# Designing a minibinder for a Flavobacteriaceae META domain-containing protein

Target sequence: MLFNATWELEYLSGPRIAFNGLFPDKKPQFSFNKETHKVEGNAGCNGYRADYTLDGNTISFGENGPTTMMYCGEGEQFFLNTMRKVNKYSIDADGKLNLMIGDVPMMRFKKVALEK

Starting binder: NEEEEERYAEIMSKYYRAQDLVIEVPEILSELKEAKENGEELDEDDIKKVRDKLKEIKELLREIDELDEDGEFEYDFDEALEAAEKIFDDLLNN

Structure prediction before any mutation:
């Protein structure tokens, strides 16, 4: 369920994910690679890459891998800060991915691509 | 201009503080939940920390709203705060 999908951020606790300039290029997206244990995508305008660990519904993300050094606004920083702290995930009835700290949903992603 | 830069910096400082608190509260709630599941008493210091942090988040958001007179900043802490408050109430009442 986590795999073979691209996840696009639609909710981040704190900054509003909307039409404004919070994510001027595009909303953060990433995919899980089951073989490498890495997520890859973007955090807005910079690339995003991190190791992940997964045990049941416990998940964690390491520090970002090689990243570009371009400042892309405040949204990217809030996204990266939150990614470093989530420790649990769930998939809700609508097929959306929730990344959580404990039982509190901090981010929600929708599936936006079906990879073959 | 210099005045707008100072207001922006103050708003962002309060935003980052609020985010830190919104992250910290669920961590404490998880510790309280674990203690309760183990049949242990809830730590009164941790209960106070959660209560104080939730109060501080709400104050920071009000201060941000006052500083953001033109409505240029949008934020949404409501879902996380509501979830945290619900979890906290459940822990205290069960």
């Amino acid at each position: 369920m986590l795999f073979n999908a691209t996840w696009e951020l639609e909710y981040l606790s704190g900054p509003r994910i909307a039409f404004n300039g919070l994510f001027p290029d595009k909303k953060p997206q990433f995919s899980f690679n089951k073989e490498t244990h890495k997520v890859e995508g973007n955090a807005g305008c910079n690339g995003y890459r991190a190791d992940y660990t997964l045990d049941g519904n416990t998940i964690s993300f390491g520090e970002n891998g090689p990243t570009t050094m371009m400042y892309c606004g405040e949204g990217e920083q809030f996204f990266l800060n939150t990614m470093r702290k989530v420790n649990k995930y769930s998939i809700d009835a609508d097929g959306k991915l929730n990344l959580m700290i404990g039982d509190v949903p901090m981010m929600r992603f929708k599936k936006v691509a079906l990879e073959k | 201009n210099e005045e707008e830069e100072e207001r922006y910096a103050e708003i962002m400082s309060k935003y980052y503080r609020a985010q830190d608190l919104v992250i910290e509260v669920p961590e404490i709630l998880s510790e309280l939940k674990e203690a309760k599941e183990n049949g242990e008493e809830l730590d009164e210091d941790d209960i106070k920390k959660v209560r104080d942090k939730l109060k501080e988040i709400k104050e920071l958001l009000r201060e941000i709203d006052e500083l953001d007179e033109d409505g240029e900043f949008e934020y949404d802490f409501d879902e996380a705060l509501e979830a945290a408050e619900k979890i906290f109430d459940d822990l205290l009442n069960n």

The structures and binding effects described here, however plausible, were all computed rather than measured.

## The edges of the interface

Computationally, the mutant carrying E27Q, K33L, F77L and I87T bound far less favorably than the starting design. It had no reliable pose. Originally, binder Lys33 and Ile87 met target Asp103 through a salt bridge and packing, Phe77 lay against target Gly14, and Glu27 only grazed the target. Losing the charge pair may have mattered, but no change was tested alone here.

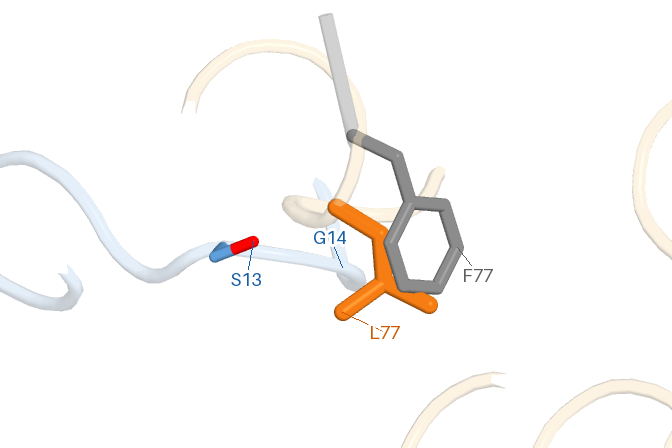
F77L overlaid on the starting pose near target Ser13 and Gly14, with the old side chain gray, the new one orange and target residues blue. The close-ups each come from a single predicted structure, whose polar contacts are dashed; a bond that most other predictions lack is treated as absent in the text.

The E79R/A83G mutant was a weaker predicted binder than the starting design. In helix 3, binder Glu79 had packed on target Tyr11 and formed a salt bridge with Arg108. Arginine kept the packing and reached target Pro105 and Asn98, but put a positive charge beside Arg108, a likely penalty. Gly83 also gave up a light touch on target Pro105 and may have loosened the helix.

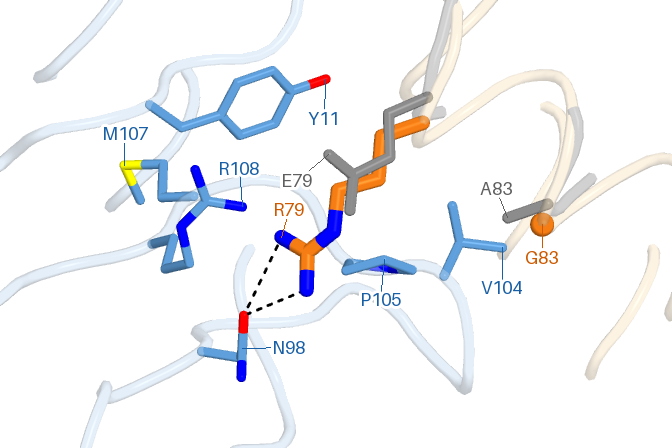
E79R and A83G with target Tyr11, Asn98, Val104, Pro105 and Arg108.

## Helix 1 and helix 3 across the central surface

I23F with A80P was predicted to leave the binder about as able to bind as before. In helix 1, Ile23 had packed on target Lys85 and Ile101, and the larger phenylalanine also reached Thr82 and Met106. Pro80 settled against target Tyr11, Ser13 and Met106, which alanine had only brushed. The extra packing brought no clear gain, so neither change was kept.

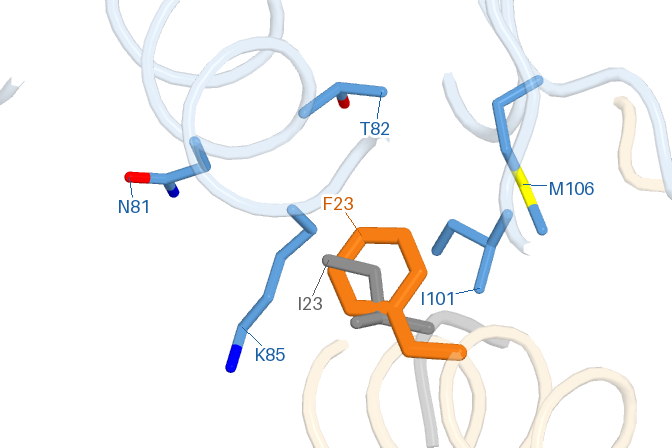
I23F among target Asn81, Thr82, Lys85, Ile101 and Met106.

In the calculations, a mutant with I23E, E79Y, A80Y and A84W bound far less favorably than the starting design. No convincing complex emerged. It put a charge where binder Ile23 had met target Ile101, removed the acidic partner of target Arg108, and replaced two small helix 3 residues near target Val104 with bulky rings. Crowding was plausible, though inseparable from the other effects.

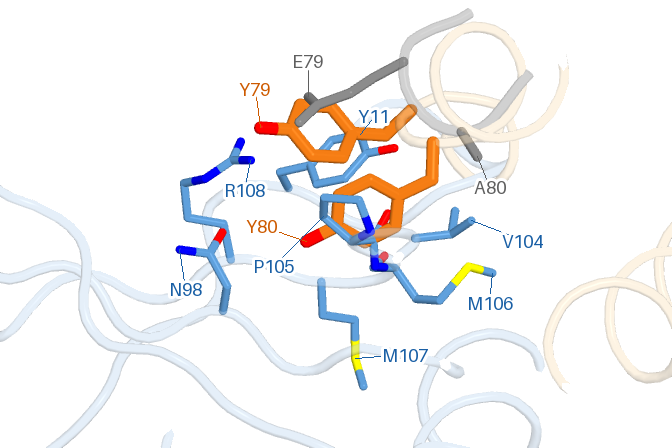
A80Y and E79Y overlaid on the starting pose near target Tyr11, Val104, Pro105, Met106 and Arg108.

On its own, I23Y made a stronger predicted binder and became the current lead. Binder Tyr23 kept isoleucine's packing on target Lys85 and Ile101 and added a hydrogen bond to Thr82. Elsewhere, binder Asp76 gained packing on target Arg16, while binder Tyr16 lost its hydrogen bond to target Glu74 in this model. A ring with a polar tip seemed well suited to this partly greasy, partly polar patch. Phenylalanine, tried only alongside A80P, had lacked that hydroxyl.

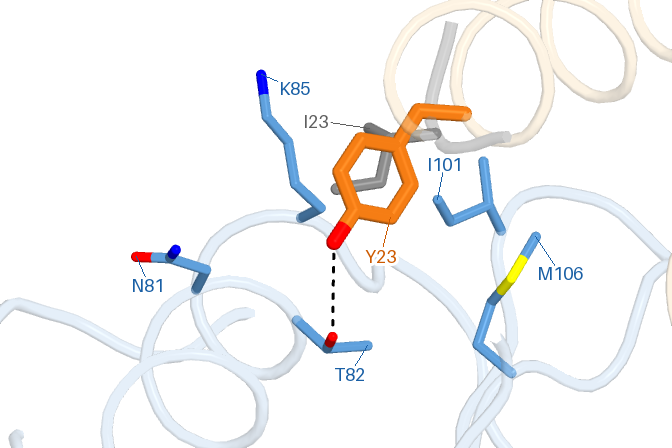
I23Y among target Asn81, Thr82, Lys85, Ile101 and Met106.

The P26A/E34K/E74G/Y75N mutant was predicted to be better able to bind, and all four changes passed into the current lead. Binder Ala26 packed on target Ile101 and Val104 just as proline had, and position 34 made no lasting contact either way. In the binder's loop, Gly74 lost the backbone hydrogen bond and packing that glutamate had made with target Arg16, and Asn75 lost tyrosine's faint contacts. Binder Met12 gained packing on target Glu74 and Phe78, as did Tyr15 on target Pro15. Removing a proline may have relaxed helix 1, but no single change could be credited.

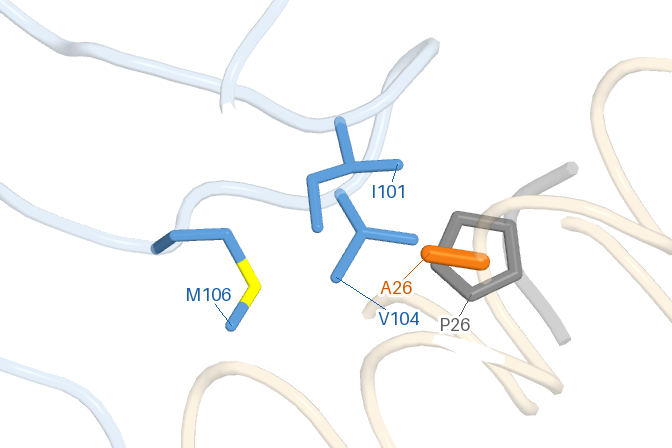
P26A beside target Ile101, Val104 and Met106.

Computationally, the binder carrying Y23A, A26P, E79L and A84Y compared very poorly with the current lead. Its placement on the target became uncertain. Alanine could not replace Tyr23's broad packing and hydrogen bonds to target Thr82, and leucine could not pair with target Arg108. Proline also returned to helix 1, and a large ring replaced Ala84 near target Val104. Any of these could have contributed.

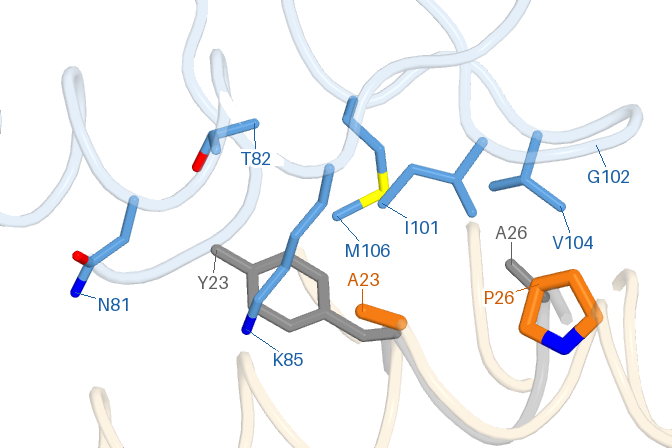
Y23A and A26P with target Asn81, Thr82, Lys85, Ile101, Val104 and Met106.

As a variant of the current lead, A26V was a much weaker predicted binder. Valine packed on the same target residues as alanine, Ile101 and Val104, while binder Ala83 shifted from target Pro105 to Val104. These contacts did not explain so large a drop. Perhaps the branched side chain fitted poorly in a space that had accepted alanine and proline's compact ring.

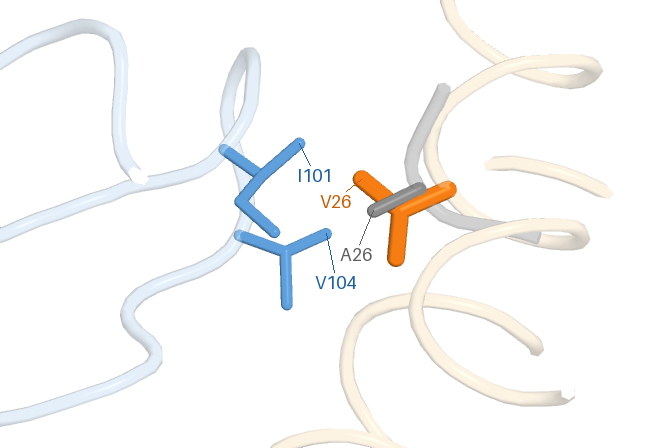
A26V against target Ile101 and Val104.

## Around the target's Ser13 to Arg16 loop

Y16F with D76L was predicted to leave the binder less able to bind than the current lead. Binder Tyr16 had hydrogen-bonded to target Glu74 and packed on Gln77 and Phe78, whereas phenylalanine kept only Phe78. In the binder's loop, Asp76 had lain against target Arg16, and leucine rested on Gly14 and Pro15 instead. Both changes removed polar groups beside charged target residues, a plausible cost.

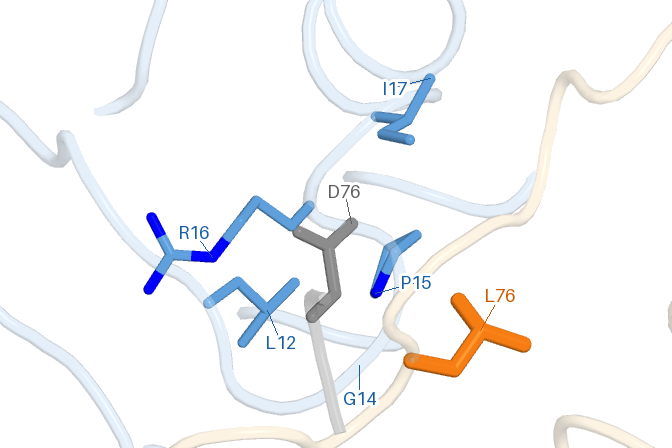
D76L beside target Leu12, Gly14, Pro15, Arg16 and Ile17.

In the model, the Y8P/K33Q/F77L/A83R mutant bound less favorably than the current lead. Binder Gln33 reduced the salt bridge with target Asp103 to a hydrogen bond, although it also removed a like charge near target Lys88. Pro8 lost a slight contact with target Glu74 and may have disturbed helix 1. Arg83 still packed on target Pro105, and Leu77 added packing on target Ser13 and a backbone hydrogen bond with Gly14. Even with further new contacts from the binder's loop, the set fell short.

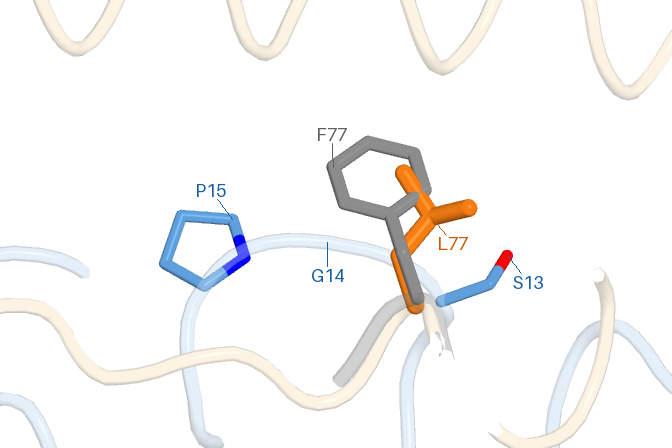
F77L beside target Ser13, Gly14 and Pro15.

## Side chains within and beside the binding face

The L81I mutant was about as effective a predicted binder as the current lead and was not kept. Neither side chain at this helix 3 position made steady contact with the target, which probably explained why a conservative swap mattered so little.

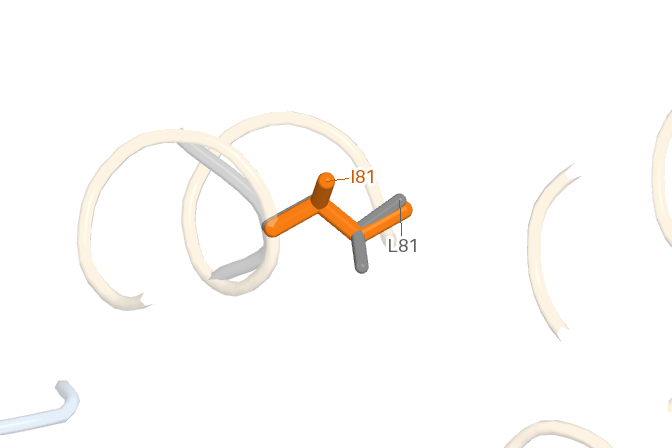
L81I, with no target residue close enough to be drawn.

Together, A26R and F77L were predicted to leave the binder far less able to bind. No dependable pose was found. Binder Ala26 had sat against the nonpolar target pair Ile101 and Val104, an awkward place for a long, charged arginine. That fitted the valine result, but leucine's replacement of Phe77 at target Gly14 could have contributed, as F77L had appeared only in mutants that fared worse.

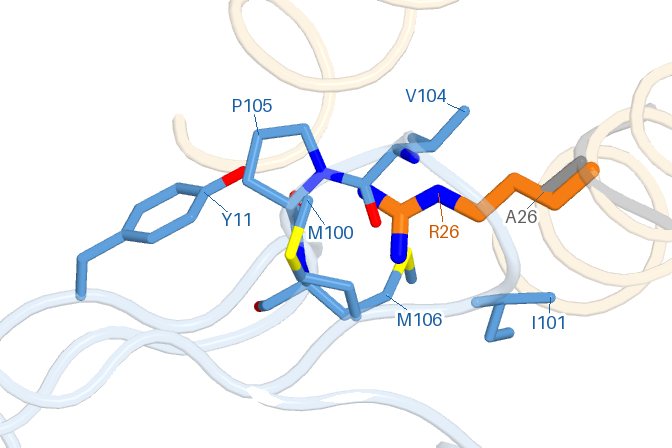
A26R overlaid on the earlier design's pose near target Ile101, Val104, Pro105 and Met106.

Computationally, the binder carrying F77M bound comparably to the current lead, and Phe77 stayed. Methionine packed on target Gly14 as phenylalanine had, suggesting that an aromatic ring was not essential there. Binder Gln19 exchanged its hydrogen bond to target Thr82 for bonds and packing with Ser13, with no evident net benefit.

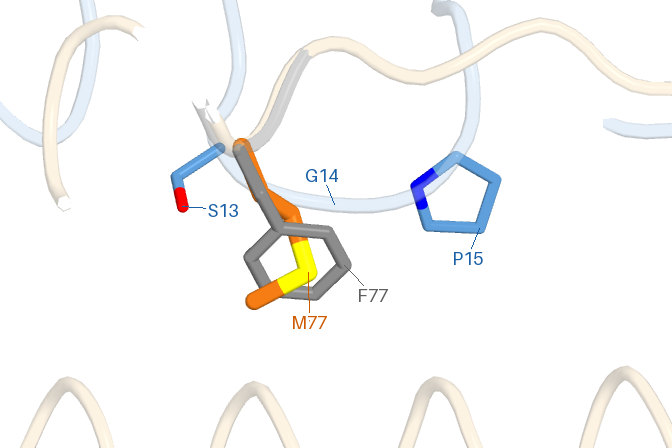
F77M beside target Ser13, Gly14 and Pro15.

## Where the binder's loop and helix 1 meet the target

The D76N/A80P mutant was a stronger predicted binder and became the current lead. Binder Asp76 had only packed on target Arg16. Asn76 kept that contact, packed on Tyr11, and made hydrogen bonds involving backbone atoms with Tyr11, Gly14 and Pro15. Pro80 firmed up alanine's light contacts with target Tyr11 and Ser13, and binder Gln19 again moved from target Thr82 to Ser13.

Unlike aspartate, asparagine has a side chain that can donate a hydrogen bond, which may suit this exposed backbone. Proline near the start of helix 3 may have helped hold the loop in place. A80P had brought no gain alongside I23F, but neither change here was tested alone.

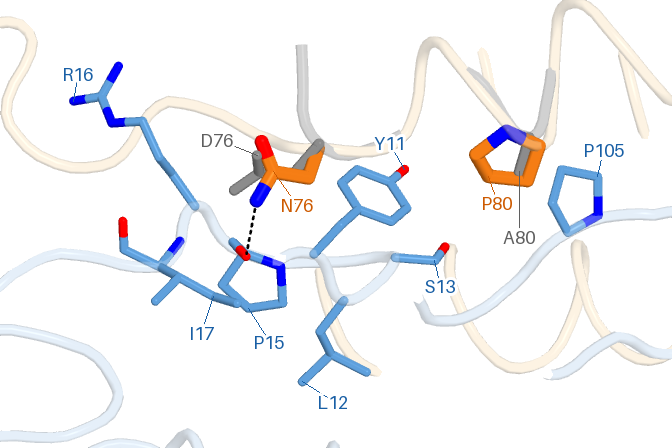
D76N and A80P with target Tyr11, Ser13, Pro15, Arg16 and Pro105.

The Q19E/Y23M/E79M/P80G mutant was predicted to be far less able to bind than the current lead. Binder Glu19 left target Ser13 for Thr82. Met23 kept most of tyrosine's packing but lost its hydrogen bonds to target Thr82, and Met79 stayed on target Tyr11 but lost the Arg108 salt bridge. Gly80 traded proline's packing for a backbone hydrogen bond to target Ser13, while binder Asn76 lost contacts with Tyr11 and Gly14. New contacts between binder Tyr15 and target Arg16 apparently could not offset these combined losses.

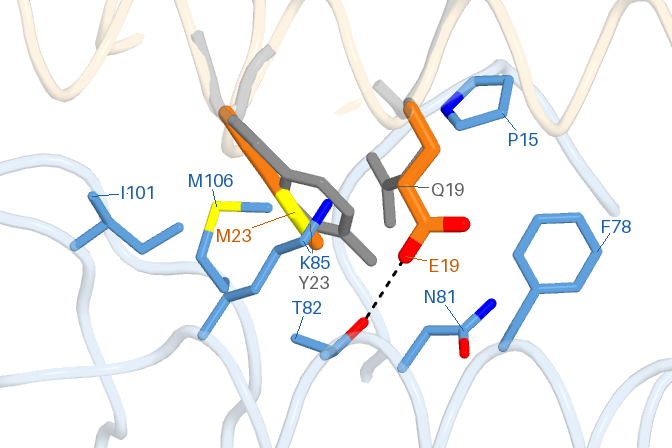
Y23M and Q19E with target Pro15, Phe78, Thr82, Lys85, Ile101 and Met106.

By calculation, the binder carrying Y15L and N75I bound less favorably than the current lead. Binder Tyr15 had spanned target Pro15 and Phe78, but leucine reached only Phe78. Ile75, like asparagine, merely skimmed the target loop. Binder Gln19 swung back from target Ser13 to Thr82, while Gly74 and Phe77 gained contacts with target Arg16 and Ser13, respectively. Losing the bridging ring seemed the likelier cause, although the changes were not separated.

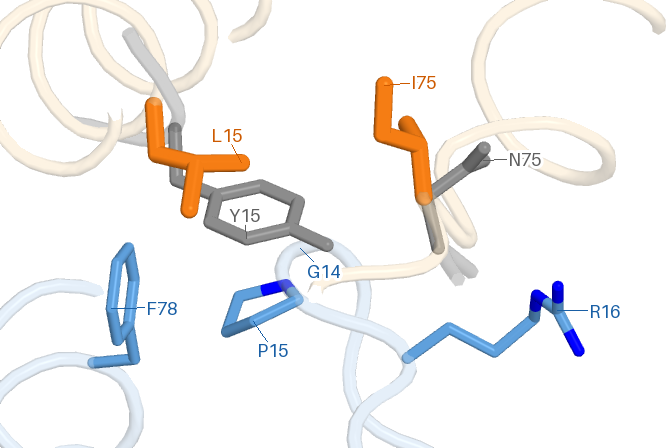
Y15L and N75I with target Gly14, Pro15, Arg16 and Phe78.

## The whole interface

The best design was the D76N/A80P mutant, which also carried I23Y, P26A, E34K, E74G and Y75N. It had a confidently modelled interface and was predicted to bind far better than the starting design.

Final sequence: NEEEEERYAEIMSKYYRAQDLVYEVAEILSELKKAKENGEELDEDDIKKVRDKLKEIKELLREIDELDEDGEFGNNFDEPLEAAEKIFDDLLNN

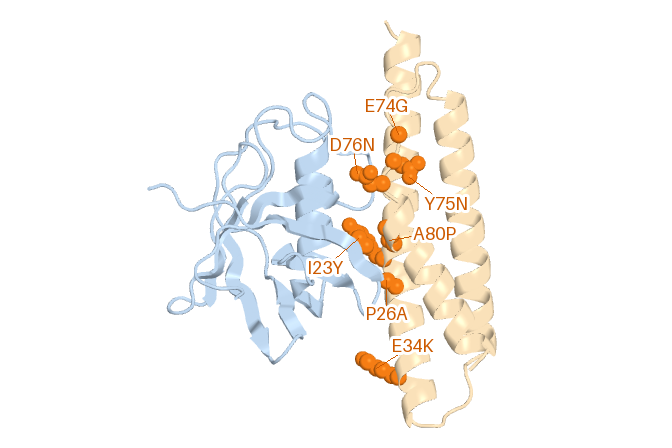
The final complex, with the target pale blue, the binder pale orange and side chains that differ from the start shown as orange spheres.

On helix 1, the predictions favored tyrosine at position 23, packing on target Lys85, Ile101 and Met106 while hydrogen-bonding to Thr82. They also favored a small alanine at 26 against target Ile101 and Val104. These two preferences had support from single changes. Binder Met12, Tyr15, Tyr16 and Gln19 surrounded target Phe78, with Tyr16 and Gln19 also bonding to target Glu74 and Ser13.

Along the target's Tyr11 to Arg16 stretch, the predictions favored binder Asn76 and Pro80 as a pair, with phenylalanine or methionine at 77. Three salt bridges completed the interface: binder Glu79 with target Arg108, Lys33 with Asp103, and Glu27 with Lys85.

The clearest thing to avoid was valine at 26. Arginine there, leucine at 77, large rings at 80 or 84, removal of Tyr15, Tyr16 or Tyr23, and loss of the charge pairs at 33 or 79 all accompanied weaker predicted binding, though only in combination with other changes.